# Substitutions in an antibody Fv against a cyanobacterial BON domain

An exposed tryptophan on a β-strand was the most distinctive feature of the site studied here, which lay on a BON domain-containing protein from Cyanophyceae. The binder was an antibody Fv, with a heavy chain (H:) and a light chain (L:). Structures and outcomes alike were computed, not measured: a model generated each interface, and the effect on binding was predicted from it.

Target sequence: MGWFDRIFGKKAPENAKVNPAPSTPDIPPERVGLNGEYDDSGLAKRVALAFDNDSALTDEDRLWVAQTGSTVVLKGTVSDQATLDKMISVAHNVQGASVVDSSQVTVSA

Starting Fv: VH: EVKLEESGGGLVQPGGSMKLSCAASGFTFSYHYMDWVRQSPEKGLEWVAEIRTKKDGYATNYAESVKGRFTISRDDSRSVVYLQMNNLKPEDTGIYYCTGPFFEYWGQGTTLTVSS VL: DIVLTQSPASLAVSLGQRATISCRASESFSEAELGFLNWFQQKAGQPPKFLIYAVSRLHSGVPARFSGSGSGTDFSLIIHPVEEDDTAVYFCQQELKIPYTFGGGTKLEIK

Residues were numbered sequentially along each chain as shown. The tryptophan was target W64. Around it lay target lysines K10, K45 and K75, target acids D39, D40 and D101, and a polar loop from S103 to T106. In the starting model the light chain covered W64 and the lysines, while the heavy chain met D101 and the loop. Each candidate below was made from the best design so far, called the reference.

## H:P101->N/L:G35->P

H:P101, in CDR-H3, made only slight contact with target S103. L:G35, in CDR-L1, hydrogen-bonded through its backbone to target K75. The predicted affinity of the H:P101->N/L:G35->P variant, set against the reference, came out far behind, and the reference was kept. Neither new residue could be placed reliably in the model. A side chain where glycine had none may have been hard to accommodate, but the pair did not separate the two effects.

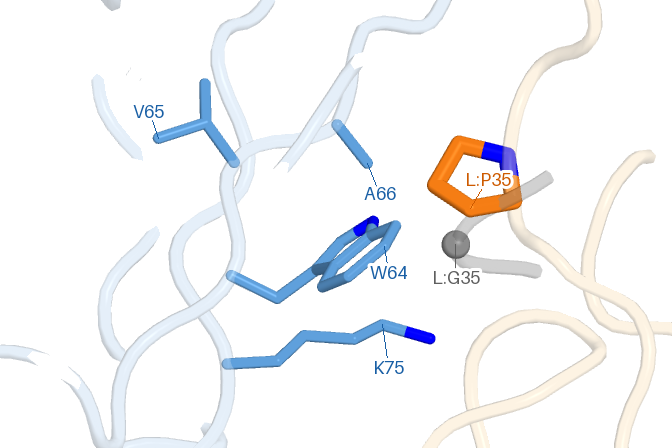
Close-up of L:G35->P laid onto the earlier design's pose, with target W64, V65, A66 and K75 drawn; the old side chain is gray, the new one orange and the target residues blue. In every panel, a dashed line is a polar contact in that particular model; the text counts only contacts that most of the models share.

## L:F36->L

L:F36, in CDR-L1, lay against target A66, Q67, T68, V73 and K75. L:F36->L was evaluated for its effect on binding to the target, and the predicted call was neutral, so the reference stood. The leucine kept only A66 and V73. Elsewhere, H:Y33 exchanged its hydrogen bond with target D101 for packing, and L:E95 gained a hydrogen bond to target Q104. Leucine, though smaller, was still hydrophobic, which may be why the loss of contacts cost little.

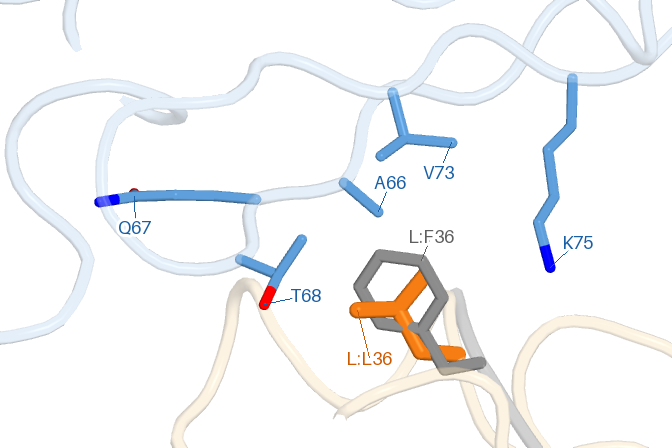
Close-up of L:F36->L, with target A66, Q67, T68, V73 and K75 drawn.

## L:A54->I

L:A54, in CDR-L2, packed against target W64. With L:A54->I, the overall complex was predicted to be just as tightly bound, and the reference did not change. The isoleucine still rested on W64, and L:R57 no longer sat close to the like-charged target R6. The larger aliphatic side chain reached no additional target residue, which fits the flat result.

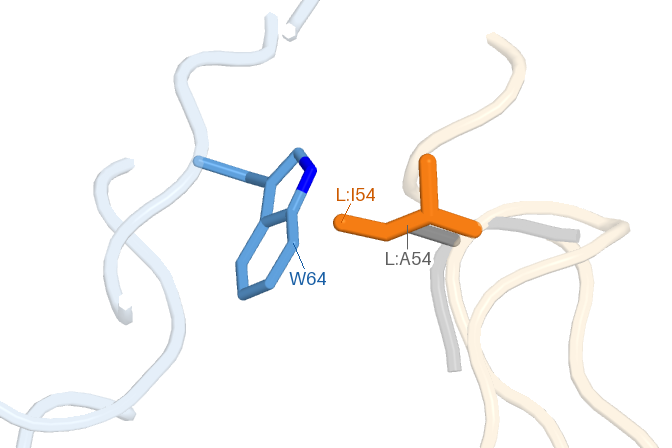
Close-up of L:A54->I, with target W64 drawn.

## L:Y53->L/L:R57->Q

L:Y53, a framework residue, only grazed target R62, W64 and G76. L:R57, in CDR-L2, packed on W64 and hydrogen-bonded through its side chain to the backbone of target D61, but it also lay near R6, another positive charge. The predicted affinity of the L:Y53->L/L:R57->Q variant, set against the reference, came out ahead, and both substitutions were carried forward. L:L53 now packed on target K75, while L:Q57 kept W64 and gave up the D61 bond. Removing the like charge near R6 was a plausible contribution, though the two changes were not tested apart.

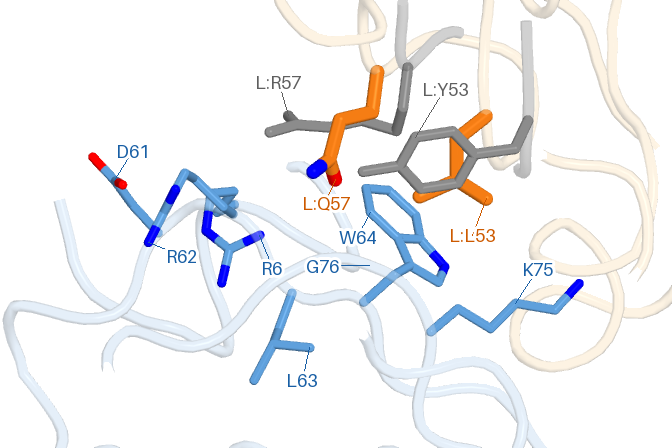
Close-up of L:R57->Q and L:Y53->L, with target R6, D61, R62, L63, W64, K75 and G76 drawn.

## L:E31->M

L:E31, in CDR-L1, packed on target F8 and formed salt bridges with target K10 and K45, despite lying near the like-charged D39. L:E31->M was evaluated for its effect on binding to the target, and the predicted call was strongly unfavorable; the reference was retained. Methionine kept the contact with F8 but neither salt bridge, and H:H32 gained packing on S103. The uncharged side chain could not pair with the two lysines, the likeliest reason for the drop.

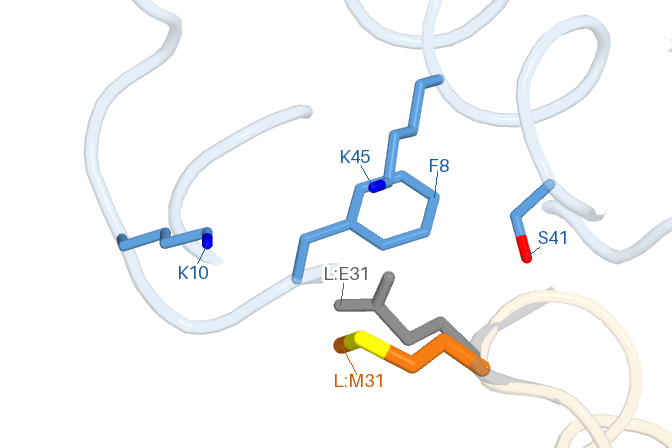
Close-up of L:E31->M, with target F8, K10, S41 and K45 drawn.

## L:E31->D/L:Q57->N

This candidate shortened two side chains: L:E31, with its contacts to F8, K10 and K45, and L:Q57, which packed on W64. With L:E31->D/L:Q57->N, the overall complex was predicted to be more loosely bound, and the reference remained in place. L:D31 held F8 and the salt bridge with K45, and its backbone hydrogen-bonded to target S41, but the bridge to K10 was gone. L:N57 still packed on W64. The shorter acid may have reached only one lysine, although a contribution from L:N57 could not be excluded.

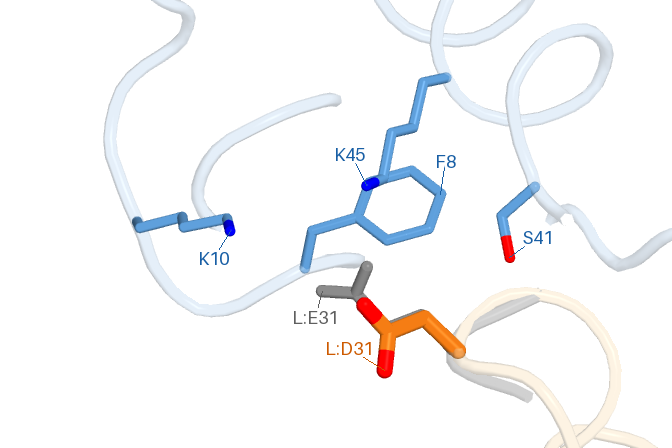
Close-up of L:E31->D, with target F8, K10, S41 and K45 drawn.

## H:Y33->F/H:K55->Y

H:Y33, in CDR-H1, hydrogen-bonded to D101 and packed on S103; H:K55, in CDR-H2, made marginal contact with target V100. The predicted affinity of the H:Y33->F/H:K55->Y variant, set against the reference, came out behind, and neither substitution was adopted. H:F33 still packed on S103 but had lost the bond to D101, and H:Y55 had no steady target contact. Phenylalanine lacks the hydroxyl of tyrosine, which probably accounted for the lost bond; how much H:K55->Y added was unclear.

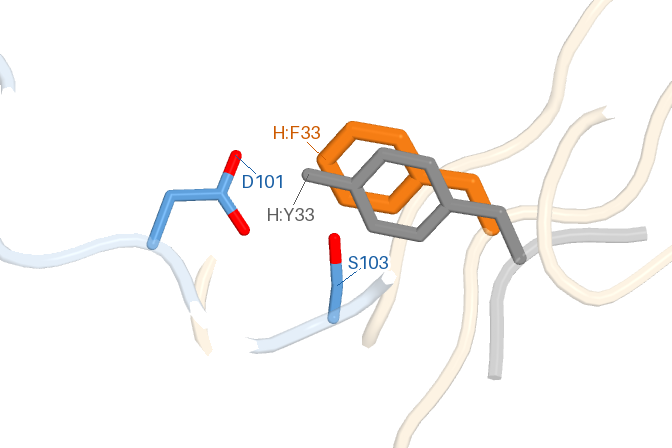
Close-up of H:Y33->F, with target D101 and S103 drawn.

## H:Y33->V/L:L96->P

The same H:Y33, with its contacts to D101 and S103, was replaced together with L:L96, a CDR-L3 residue that just brushed target T68. H:Y33->V/L:L96->P was evaluated for its effect on binding to the target, and the predicted call was strongly unfavorable, leaving the reference as it was. The whole pose shifted. H:V33 had little more than a glancing contact with S103, L:P96 touched T68 as lightly as before, and L:F36 lost its packing on T68. The small, nonpolar valine could not replace the bond to D101, but the shift and the paired change prevented a firm assignment.

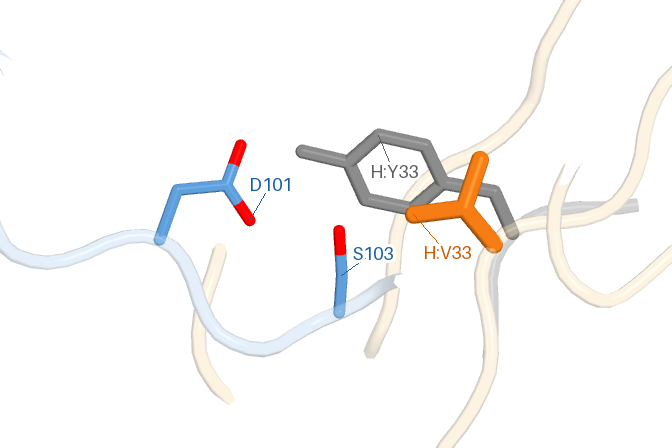
Close-up of H:Y33->V, with target D101 and S103 drawn.

## L:A32->F/L:L96->Y

L:A32, in CDR-L1, sat close to the target: its backbone hydrogen-bonded to S41 and to the backbone of Q67, and it packed on both residues. L:L96 again offered only light contact with T68. With L:A32->F/L:L96->Y, the overall complex was predicted to be far more loosely bound, and the reference was unchanged. Neither aromatic residue had a dependable position in the model. The bulk of phenylalanine may not have fitted where alanine lay so close, although L:L96->Y could also have contributed.

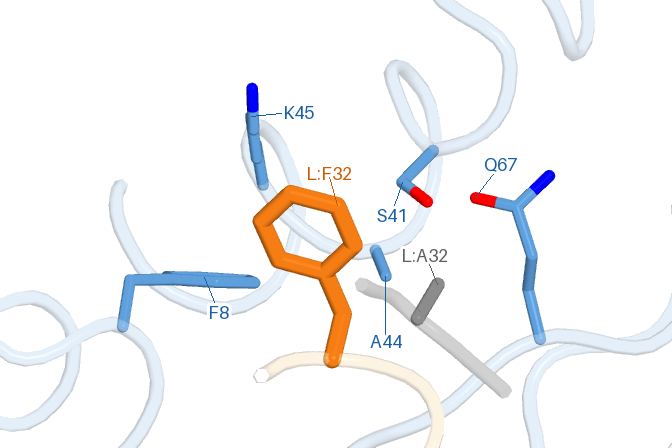
Close-up of L:A32->F, with target F8, S41, A44, K45 and Q67 drawn.

## L:G35->N/L:L96->W

L:G35 supplied its backbone hydrogen bond to K75, and L:L96 its slight contact with T68. The predicted affinity of the L:G35->N/L:L96->W variant, set against the reference, came out far behind, so neither substitution was kept. Both new residues lacked a trustworthy placement. Asparagine, like any residue other than glycine, brought a side chain to a position that had none, a possible source of strain that the larger tryptophan nearby left unproven.

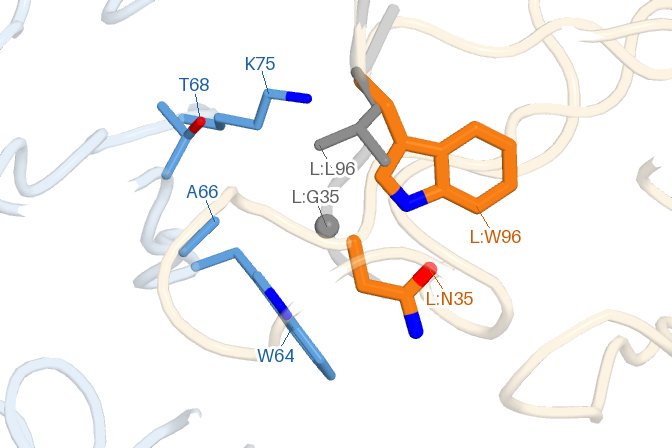
Close-up of L:G35->N and L:L96->W laid onto the earlier design's pose, with target W64, A66, T68 and K75 drawn.

## L:S30->Y

L:S30, in CDR-L1, hydrogen-bonded to S41. L:S30->Y was evaluated for its effect on binding to the target, and the predicted call was favorable; the tyrosine entered the reference. It packed on target D40, and the serine's bond to S41 was no longer present. The larger aromatic side chain probably covered more of the target than serine could, and as the only change it could be credited with the gain.

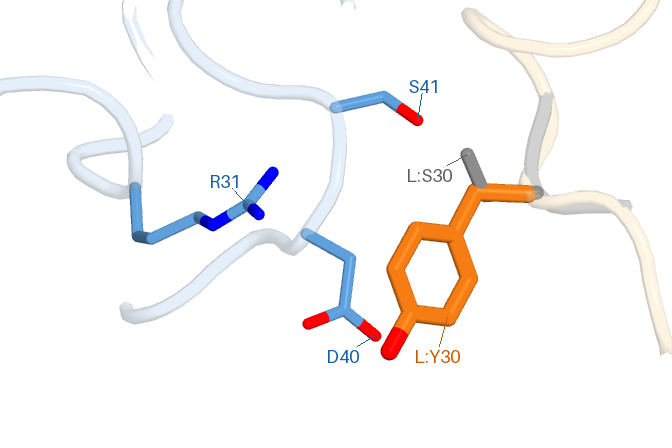
Close-up of L:S30->Y, with target R31, D40 and S41 drawn.

## L:Y30->F

The new L:Y30 packed on D40. With L:Y30->F, the overall complex was predicted to be just as tightly bound, and tyrosine stayed in the reference. Phenylalanine also packed on D40. The two side chains differ only by a hydroxyl, which therefore seemed to matter little here.

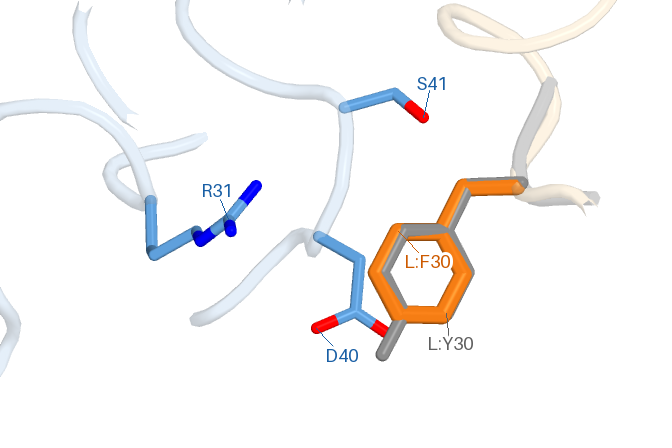
Close-up of L:Y30->F, with target R31, D40 and S41 drawn.

## L:A32->V

L:A32 still made its two backbone hydrogen bonds, to S41 and Q67, and packed on both. The predicted affinity of the L:A32->V variant, set against the reference, came out far behind, and alanine was retained. The valine had no reliable placement. Valine is only modestly larger than alanine, so the position probably had very little room to spare; here no second substitution clouded the reading.

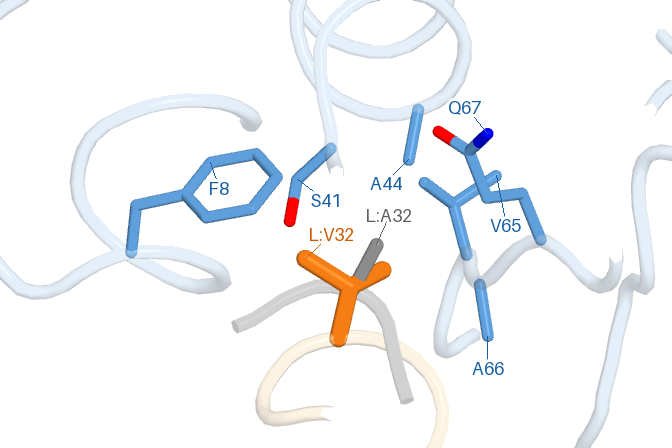
Close-up of L:A32->V, with target F8, S41, A44, V65, A66 and Q67 drawn.

## L:Y30->N/L:E31->Y

L:Y30 packed on D40, while L:E31 packed on F8, bridged K10 and K45, and hydrogen-bonded through its backbone to S41. L:Y30->N/L:E31->Y was evaluated for its effect on binding to the target, and the predicted call was strongly unfavorable; the reference was preserved. L:N30 had only faint contact with D40 and S41. L:Y31 packed on target I7 and F8 and hydrogen-bonded to their backbone, and L:F36 lost Q67. These new contacts evidently did not compensate, perhaps because no acid remained to face the lysines, though the loss of the aromatic at L:30 may have contributed.

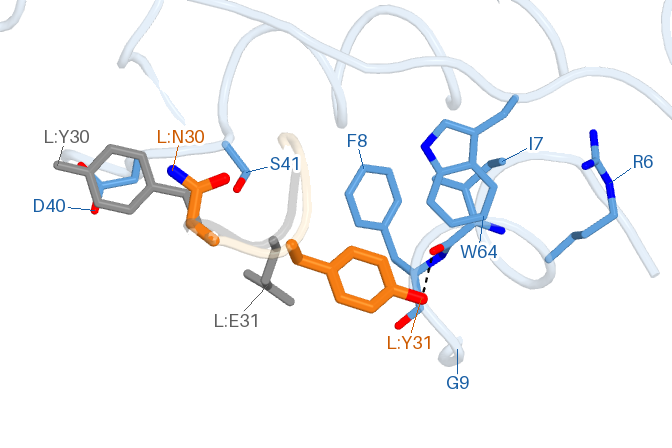
Close-up of L:E31->Y and L:Y30->N, with target R6, I7, F8, G9, D40, S41 and W64 drawn.

## H:Y33->R/L:E95->D

H:Y33 hydrogen-bonded to D101 and packed on S103, and L:E95, in CDR-L3, formed a salt bridge with K75. With H:Y33->R/L:E95->D, the overall complex was predicted to be more tightly bound, and both substitutions joined the reference. H:R33 packed on Q104 and shared a backbone-to-backbone hydrogen bond with S103. L:D95 kept the bridge to K75. Elsewhere, H:R52 gained a salt bridge with D101, and L:Q57 a hydrogen bond to R6. The new charge pairing at D101 was one likely reason, but the two substitutions were not separated.

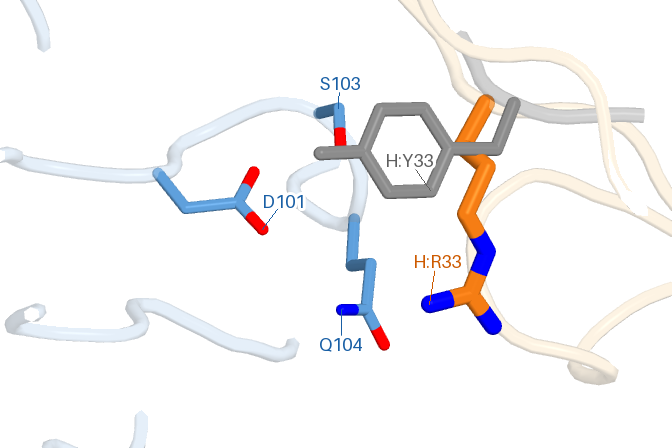
Close-up of H:Y33->R, with target D101, S103 and Q104 drawn.

## H:Y31->S/L:A32->V

H:Y31, in CDR-H1, made slight contact with target Q81 and S103. L:A32 packed on S41 and kept its backbone bonds to S41 and Q67. The predicted affinity of the H:Y31->S/L:A32->V variant, set against the reference, came out far behind, and the reference stood. Neither residue was placed with confidence. Since valine alone at L:32 had already given a large predicted loss, it probably explained much of this one; the effect of H:Y31->S remained unresolved.

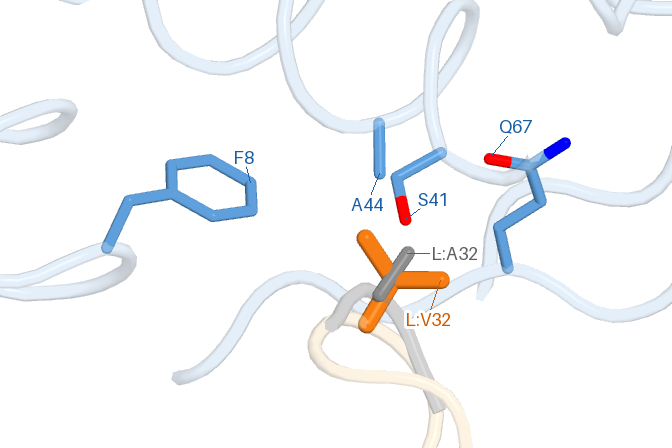
Close-up of L:A32->V, with target F8, S41, A44 and Q67 drawn.

## The final design

The best design was the reference that carried H:Y33->R, L:S30->Y, L:Y53->L, L:R57->Q and L:E95->D. It was predicted to bind far better than the starting Fv, with a confidently modelled interface. Whether it binds in reality was not known.

Final Fv: VH: EVKLEESGGGLVQPGGSMKLSCAASGFTFSYHRMDWVRQSPEKGLEWVAEIRTKKDGYATNYAESVKGRFTISRDDSRSVVYLQMNNLKPEDTGIYYCTGPFFEYWGQGTTLTVSS VL: DIVLTQSPASLAVSLGQRATISCRASESFYEAELGFLNWFQQKAGQPPKFLILAVSQLHSGVPARFSGSGSGTDFSLIIHPVEEDDTAVYFCQQDLKIPYTFGGGTKLEIK

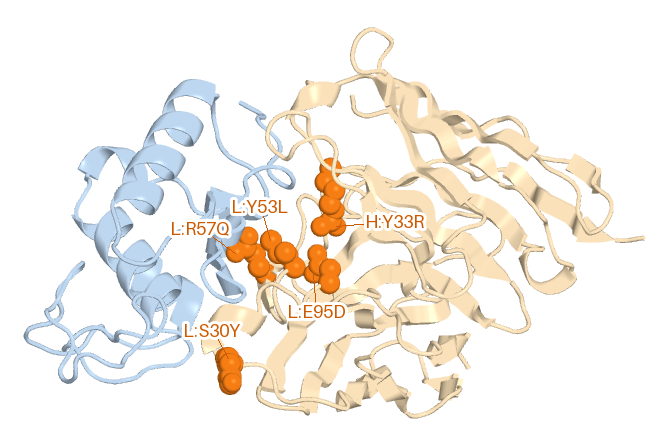
The whole final complex, with the target pale blue, the binder pale orange and the side chains that differ from the start shown as orange spheres.

## What this target wanted from a binder

The predictions favored a light chain that carried most of the interface. At L:31 they favored glutamate, whose charge faced K10 and K45; methionine lost heavily on its own, and aspartate and tyrosine also fell behind, each in a paired change. At L:32 they favored alanine and warned against added bulk, since valine failed even alone. Glycine was the safest choice at L:35, although both replacements there were tested alongside other changes.

At L:30 an aromatic side chain over D40 was preferred to serine, with tyrosine and phenylalanine equivalent. A hydrophobic residue at L:36 sufficed, as leucine matched phenylalanine. Around W64, alanine and isoleucine were interchangeable at L:54, and neutral glutamine at L:57 belonged to an improved pair that also placed leucine at L:53. An acid at L:95 met K75, with aspartate present in the best design.

On the heavy chain, D101 and the S103 to Q104 loop appeared to want polar or positively charged partners. Arginine at H:33 belonged to an improved pair, whereas phenylalanine and valine there belonged to weaker ones. The predictions therefore advised against losing the acid that faces the lysines, enlarging L:32, or leaving D101 without a polar or charged partner.